An isoleucine on a strand of the large ribosomal subunit protein uL15, from Bilateria, sits at the centre of this site, touched by several residues of the starting nanobody.

Target sequence: MPSRLRKTRKLRGHVSHGHGRIGKHRKHPGGRGNAGGMHHHRINFDKYHPGYFGKVGMRHYHLKRNQSFCPTVNLDKLWTLVSEQTRVNAAKNKTGAAPIIDVVRSGYYKVLGKGKLPKQPVIVKAKFFSRRAEEKIKGVGGACVLVA

Starting nanobody: QVQLQESGGGLVQAGGSLRLSCAASGNIDSILAEGWYRQAPGKERELVASIFTVGYIYYADSVKGRFTISRDNAKNTVYLQMNSLKPEDTAVYYCAAMDKNGDHGFINDEAAYDYWGQGTQVTVSS

Co-folded model of the target and the binder:
């Protein structure tokens, strides 16, 4: 059987222990950051970062993240925004008076049309409505109110 | 700050008609809805009708088909046309308005109305 001490005996007296002097580990062996994305790291960028290179789309000078901030809520979650007491009172309400749901106070700006509303009128306050959401809200006898 | 002024109350015979007016002044762009409440002696105040700036209209069941609420945007005035009046319609009628930025539960929640008029008496004799 080959002795494992043979490898060790061959390394004694050698300063680099078979690792060479030029080939030592360095802090940045592949370059800094995203360097080499079109050269030696190209396979990685083409596989995991498609479209990383090249200009696309219109420039947005001084773009701030809050310019596109528009949290959305769908119709099927609308009633989860009211308190349990309000939901219970709406179920008991024999006068037919509509509740007013302000999605902006709950942290949403736009109401989208996914889901089904119960057959009772609601008045919804939001900054934006999709066409489908507006149609469904009006379809149950409710109304859409735009707020600033 | 919105000011509301009612007019048009009075005495009328059962089966008669009366038109109430509510003129709004001040920061009228902040109004979400305007409505009419009434309070009969010994009873709680109740919402009779309301009209939202987006066109939604509510009527209490007791007045459906007899009362009509409308809005003249040029005059910032809301009207309540009351037809086929009954003695049980006798009450003080108040104009009220919702602020867009208020905290609202239901359209008939008295606390949802931020501005109130002084009231006008409507008396229906039998």
């Amino acid at each position: 059987m080959p002795s494992r001490l043979r490898k060790t005996r061959k390394l004694r007296g050698h300063v680099s222990h078979g690792h060479g002097r030029i080939g030592k580990h360095r802090k940045h062996p592949g370059g800094r950051g995203n360097a080499g994305g079109m050269h030696h790291h190209r396979i990685n960028f083409d596989k995991y970062h498609p479209g990383y290179f090249g200009k696309v789309g219109m420039r947005h000078y001084h773009l701030k993240r809050n310019q596109s901030f528009c949290p959305t809520v769908n119709l099927d979650k609308l009633w989860t925004l009211v308190s349990e007491q309000t939901r219970v009172n709406a179920a008991k309400n024999k006068t037919g008076a509509a509740p007013i749901i302000d999605v902006v106070r709950s942290g949403y700006y736009k109401v989208l049309g996914k889901g089904k509303l119960p057959k009772q009128p609601v008045i919804v306050k939001a900054k934006f409505f999709s066409r489908r959401a507006e149609e469904k809200i009006k379809g149950v006898g409710g109304a859409c109110v735009l707020v600033a | 700050q919105v000011q509301l002024q009612e007019s048009g109350g009075g005495l009328v015979q059962a089966g008669g008609s009366l038109r109430l007016s509510c003129a709004a002044s001040g920061n009228i762009d902040s109004i979400l809805a305007e409505g009419w409440y009434r309070q009969a002696p010994g009873k709680e105040r109740e919402l009779v009708a309301s009209i939202f700036t987006v066109g939604y209209i509510y009527y209490a069941d007791s007045v459906k088909g007899r009362f009509t609420i409308s809005r003249d945007n040029a005059k910032n005035t809301v009207y309540l046309q009351m037809n086929s009046l009954k003695p049980e319609d006798t009450a003080v009628y108040y104009c009220a308005a919702m602020d867009k930025n208020g905290d609202h539960g239901f359209i008939n929640d008295e606390a949802a109305y931020d501005y109130w008029g002084q009231g006008t008496q409507v008396t229906v004799s039998s």

All structures and outcomes here are computed, and none has been tested experimentally. Numbering runs sequentially along each chain, without an antibody scheme. Each trial alters the best nanobody so far, called the template. Residues belong to the binder unless marked as the target's.

Problem: In CDR3, His104 lies against target Ile100 and Lys125, hydrogen-bonding to the lysine. What does His104Phe do?

Solution: Predicted binding is reduced, and the nanobody cannot be placed reliably. Phenylalanine keeps a ring but lacks its nitrogens, so the polar character of histidine probably matters.

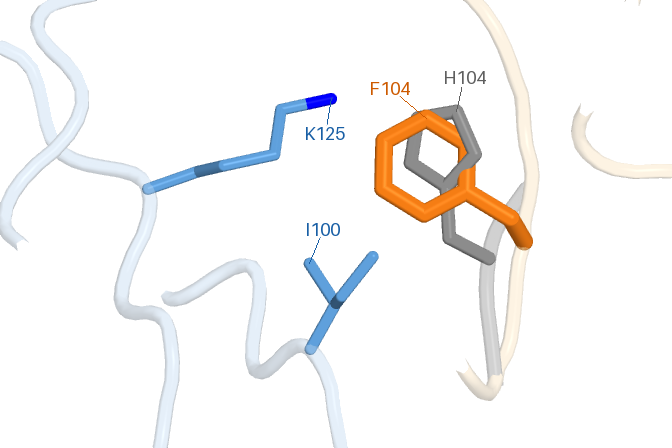
His104Phe, with the old side chain gray, the new one orange, and target Ile100 and Lys125 blue. Dashes in these pictures mark polar contacts in a single prediction; the text counts only contacts that most of the models share.

Problem: Asp103 grazes target Arg105, while Gly105 makes a backbone-to-backbone hydrogen bond with target Ile100. How does Asp103Arg/Gly105Tyr, in CDR3, fare?

Solution: Predicted binding is greatly reduced, with no dependable pose. Tyrosine may crowd the backbone pairing, or arginine may repel target Arg105.

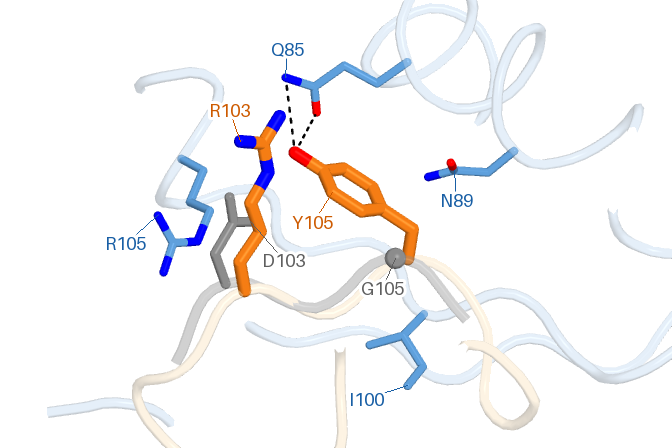
Asp103Arg/Gly105Tyr beside target Gln85, Asn89, Ile100 and Arg105.

Problem: Tyr58 in CDR2 and Asn108 in CDR3 both touch target Ala97. What follows from Tyr58Gln/Asn108Asp?

Solution: The pair reduces predicted binding and leaves the pose uncertain. Losing a ring or adding a charge beside this small nonpolar residue could be responsible.

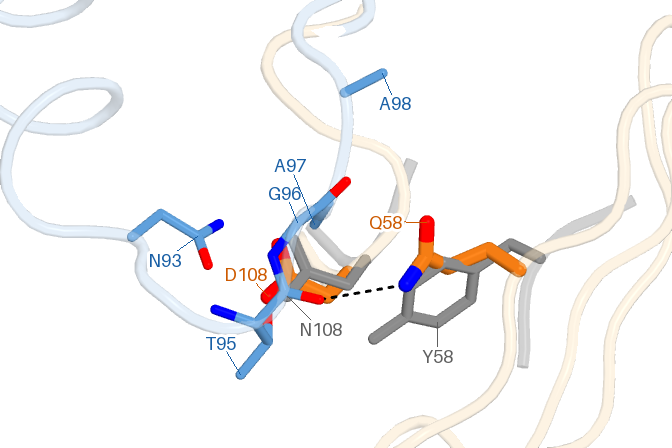
Tyr58Gln/Asn108Asp near target Thr95, Gly96 and Ala97.

Problem: In CDR3, Met98 touches target Ile100, and Ile107 touches target Ala97 and Ile100 while pairing backbones with target Ala98. What about Met98Leu/Ile107Tyr?

Solution: There is a large reduction in predicted binding, and no trustworthy pose emerges. Reshaping two side chains around the same isoleucine may spoil the fit.

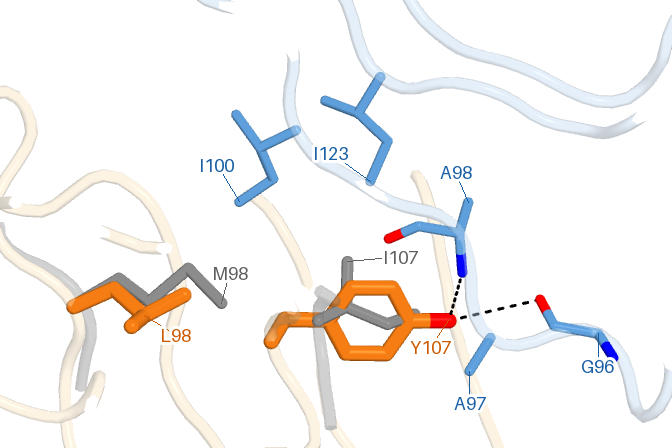
Met98Leu/Ile107Tyr with target Ala97, Ala98, Ile100 and Ile123.

Problem: Lys100 in CDR3 hydrogen-bonds through its backbone to target Lys125. What does Lys100Ile change?

Solution: Predicted binding is improved, and the replacement enters the template. Isoleucine keeps the backbone bond and adds contact with target Val147. A nonpolar side chain likely suits that valine, and removing a positive charge near target Lys125 may also help.

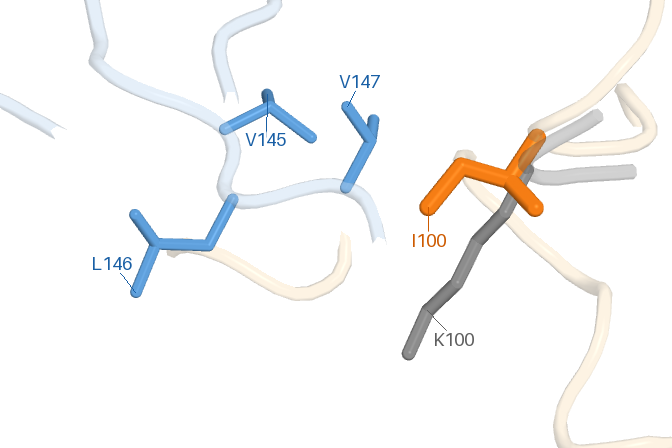
Lys100Ile beside target Val145, Leu146 and Val147.

Problem: In this template, Asn108 hydrogen-bonds to target Thr95 and rests on target Ala97. What is the effect of Asn108Tyr?

Solution: It reduces predicted binding. Tyrosine keeps the alanine contact but loses the hydrogen bond, and Ile107 loses its backbone pairing. New bonds from Tyr56 to the backbone of target Gly96 and Ala98 apparently do not compensate.

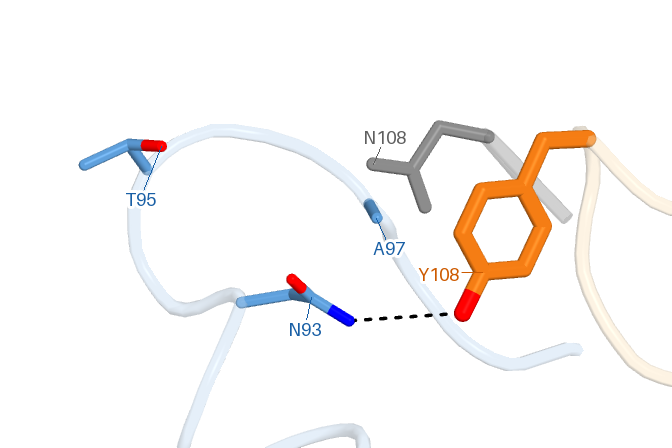
Asn108Tyr with target Asn93, Thr95 and Ala97.

Problem: Ile107 contacts target Ala97, Ala98 and Ile100, and Asn108 contacts target Thr95 and Ala97. How does Ile107Tyr/Asn108Leu compare?

Solution: Predicted binding is reduced. Tyr107 reaches target Ile123 but leaves target Ile100, and both positions lose their hydrogen bonds. Nonpolar bulk seems a poor substitute for these links to the target loop.

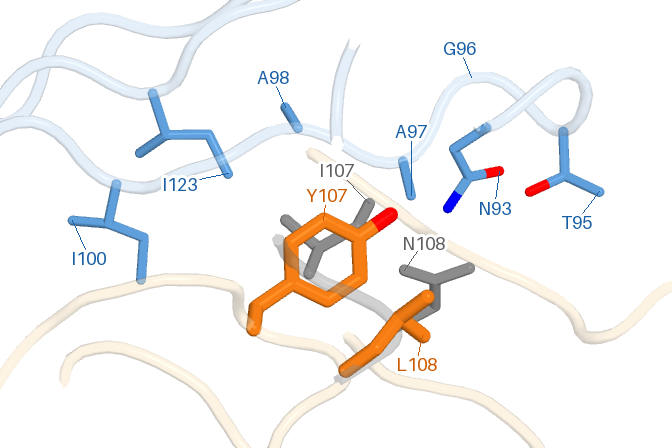
Ile107Tyr/Asn108Leu among target Thr95, Ala97, Ala98, Ile100 and Ile123.

Problem: Val54 in CDR2 meets target Val145, and Gly105 pairs with the backbone of target Ile100. What comes of Val54Thr/Gly105Tyr?

Solution: Predicted binding is sharply reduced, without a reliable pose. Both trials containing Gly105Tyr behave alike, suggesting crowding there, although a polar threonine against valine may contribute.

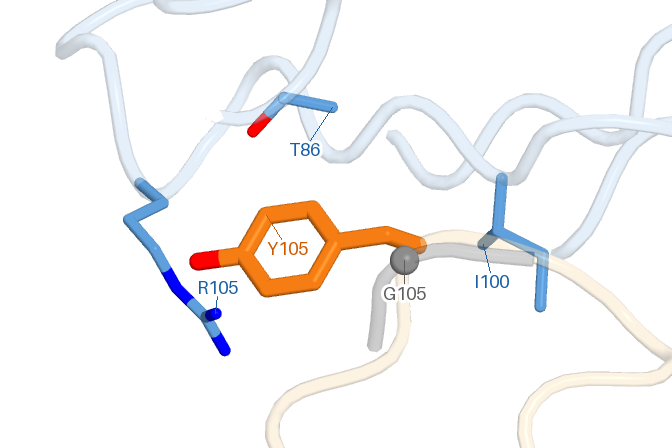
Gly105Tyr near target Thr86, Ile100 and Arg105.

Problem: Tyr58 touches target Ala97, while Phe106 in CDR3 nestles among target Thr86, Asn89, Ala90, Asn93 and Ala97 to Pro99. What does Tyr58Phe/Phe106Tyr do?

Solution: Predicted binding is essentially unchanged, so the template stays. Phe58 adds target Gly96, and Tyr106 keeps every neighbour except target Asn93. Retaining both rings probably preserves the packing.

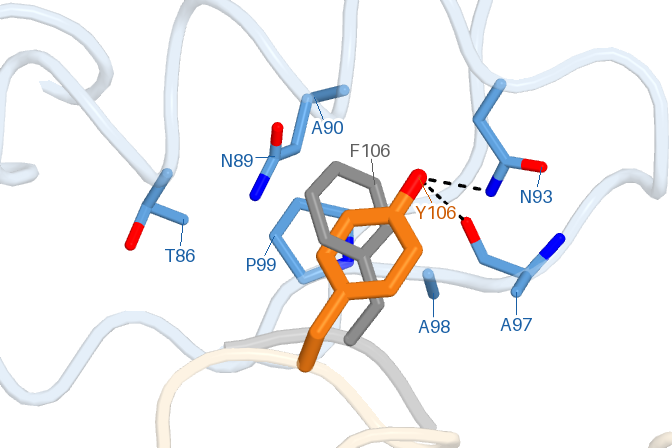
Phe106Tyr among target Thr86, Asn89, Ala90, Asn93 and Pro99.

Problem: Leu32 in CDR1 touches target Val145, and Phe52 in CDR2 covers target Ile100 and Ile123. What happens with Leu32Arg/Phe52Leu?

Solution: Predicted binding is much reduced, and the placement becomes uncertain. These nonpolar strand residues may tolerate a nearby charge poorly, or need the broad ring over them.

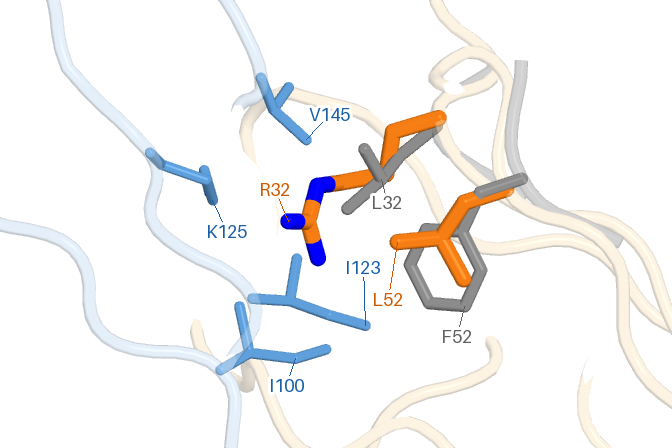
Leu32Arg/Phe52Leu laid onto the template's pose, with target Ile100, Ile123, Lys125 and Val145.

Problem: Ile107 contacts target Ala97, Ala98 and Ile100, whereas Asp109 in CDR3 has no steady partner. How does Ile107Val/Asp109Tyr fare?

Solution: The pair improves predicted binding and is carried forward. Val107 keeps the backbone pairing and lies against target Ala98 and Ile100, while Tyr109 hydrogen-bonds to target Asn89. Binder Val54, Tyr56 and Ile100 gain contacts with target Ala143, Ala98 and Val145, respectively. The nanobody may sit more snugly, but neither replacement can be credited alone.

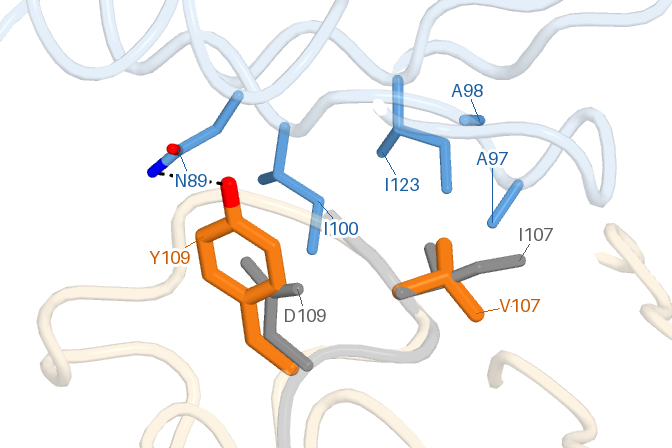
Ile107Val/Asp109Tyr with target Asn89, Ala98 and Ile100.

Problem: Asp103 brushes target Arg105, and Phe106 lies among target Thr86, Asn89, Ala90, Ala98 and Pro99. What does Asp103Ala/Phe106Asp bring?

Solution: Predicted binding is improved, making this the template. The Ala103 backbone bonds to target Lys125, while Asp106 only skims target Thr86 and Asn89. Tyr58 gains target Gly96, framework Asp61 reaches target Thr95, and His104 moves its packing from target Ile100 and Lys125 to target Ile101. Since the phenylalanine's packing and Val107's backbone pairing both disappear, the contacts do not readily explain the gain.

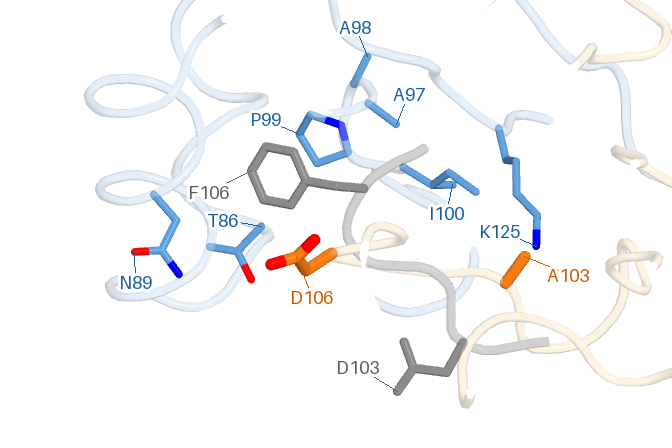
Asp103Ala/Phe106Asp with target Thr86, Asn89, Pro99 and Lys125.

Problem: Tyr56 in CDR2 bonds to the backbone of target Ala98 and touches target Ala98 and Ile123. Val107 touches target Ala97 and Ile100. What about Tyr56Phe/Val107Ala?

Solution: Predicted binding is greatly reduced. Phe56 loses the hydrogen bond and target Ile123, Ala107 loses target Ala97, and Asp61 leaves target Thr95. Trimming both side chains probably loosens the hold on the loop, despite a new bond from Asp106 to target Asn89.

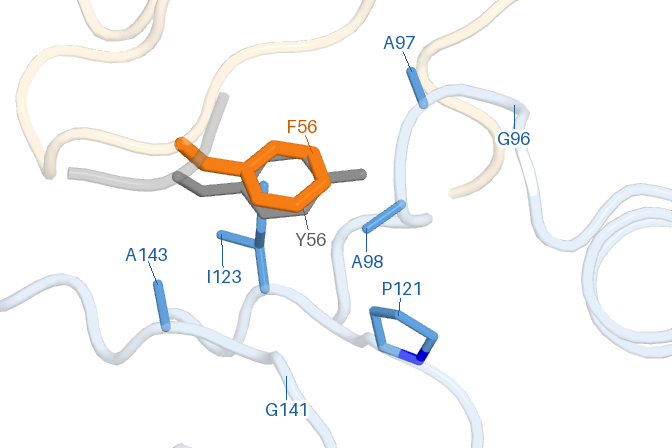
Tyr56Phe beside target Ala97, Ala98 and Ile123.

Problem: Binder Ile100 touches target Val145 and Val147 and bonds to target Lys125. Val107 rests on target Ala97 and Ile100. What follows from Ile100Leu/Val107Gly?

Solution: Predicted binding is heavily reduced, and the pose shifts. Leu100 keeps only its backbone bond, Gly107 merely grazes target Thr86, and Ala103 loses its bond to target Lys125. Lost nonpolar packing plausibly lets the nanobody slide.

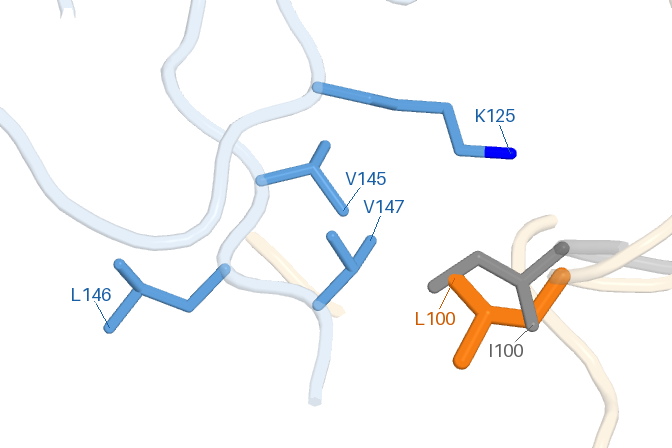
Ile100Leu near target Lys125, Val145 and Val147.

Problem: Tyr58 and Asn108 both touch target Gly96 and Ala97, and Asn108 bonds to that alanine's backbone. How does Tyr58Ile/Asn108Leu compare?

Solution: The pair strongly reduces predicted binding. Both new side chains touch only target Ala97, the hydrogen bond disappears, and Asp61 loses target Thr95. Although bonds form elsewhere, aliphatic side chains seem to fit this exposed backbone less well.

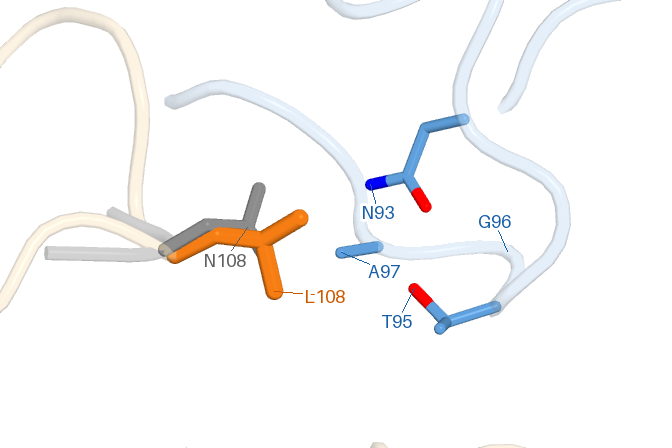
Asn108Leu beside target Thr95, Gly96 and Ala97.

Problem: Val107 meets target Ala97 and Ile100, and Asn108 holds target Gly96 and Ala97. What does Val107Tyr/Asn108Leu do?

Solution: Predicted binding is reduced. Tyr107 keeps both contacts and bonds to the backbone of target Ala98, but Leu108 loses target Gly96 and the hydrogen bond, and Asp61 again disengages. Every variant lacking Asn108 has lost ground, suggesting that its small, neutral amide matters.

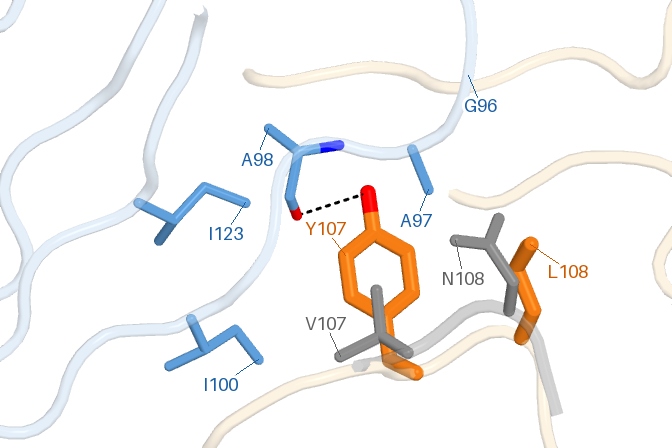
Val107Tyr/Asn108Leu with target Gly96, Ala97, Ala98 and Ile100.

Problem: Gly105 still pairs backbones with target Ile100. What is the effect of Gly105Ala?

Solution: This single replacement greatly reduces predicted binding. The pose shifts, Ala105 has no lasting contact, and His104 loses target Ile101 and Asp102. As the tyrosine variants also suggest, the position probably lacks room for a side chain or needs a backbone shape that favors glycine.

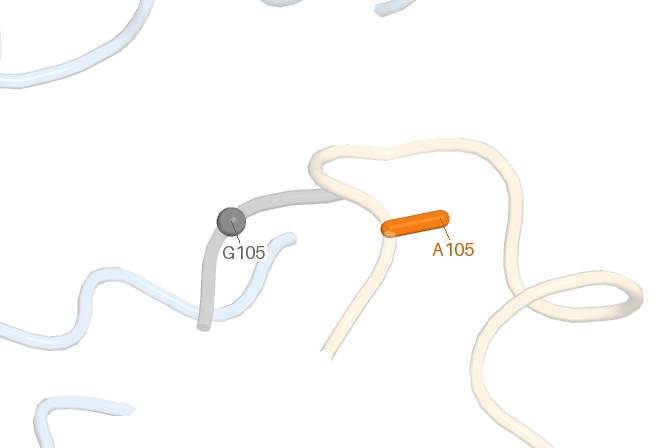
Gly105Ala, with the template laid onto the new pose.

Problem: Binder Ile100 lies against target Val145 and Val147, its backbone bonded to target Lys125. What does Ile100Leu do alone?

Solution: It leaves predicted binding about unchanged, and the template stays. Leucine keeps the bond and target Val147, trading target Val145 for packing against target Lys125. Either nonpolar side chain seems acceptable, which points to Val107Gly as the likely main cost in Ile100Leu/Val107Gly.

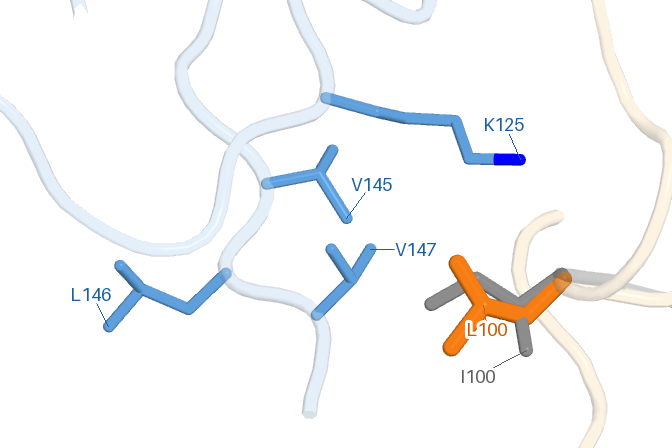
Ile100Leu with target Lys125, Val145, Leu146 and Val147.

The best design carries Lys100Ile/Asp103Ala/Phe106Asp/Ile107Val/Asp109Tyr. Its predicted binding is greatly improved over the start, and its interface is modelled with moderate confidence.

Final nanobody: QVQLQESGGGLVQAGGSLRLSCAASGNIDSILAEGWYRQAPGKERELVASIFTVGYIYYADSVKGRFTISRDNAKNTVYLQMNSLKPEDTAVYYCAAMDINGAHGDVNYEAAYDYWGQGTQVTVSS

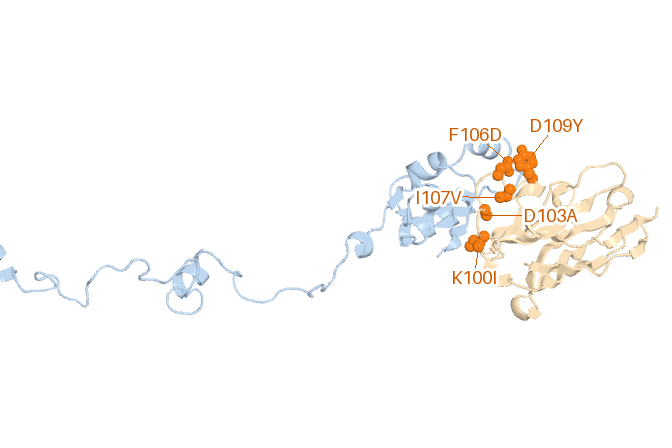
The final complex, with the target pale blue, the binder pale orange and side chains that differ from the start as orange spheres.

The predictions favor nonpolar cover for target Ile100, Ile123, Val145 and Val147, supplied by binder Leu32, Phe52, Val54, Met98, Val107 and isoleucine or leucine at 100. They favor glycine at 105 for backbone pairing with target Ile100, and histidine over phenylalanine at 104. Along target Gly96 to Ala98, they appear to prefer a ring at binder position 58 and hydrogen bonds from Tyr56 and Asn108. Position 106 need not be aromatic, at least alongside Ala103.

The clearest things to avoid are a side chain at 105 and a bulky substitute for Asn108. Paired replacements also argue, less directly, against shrinking 107 below valine or enlarging it to tyrosine, and against placing charge on the target's nonpolar strands.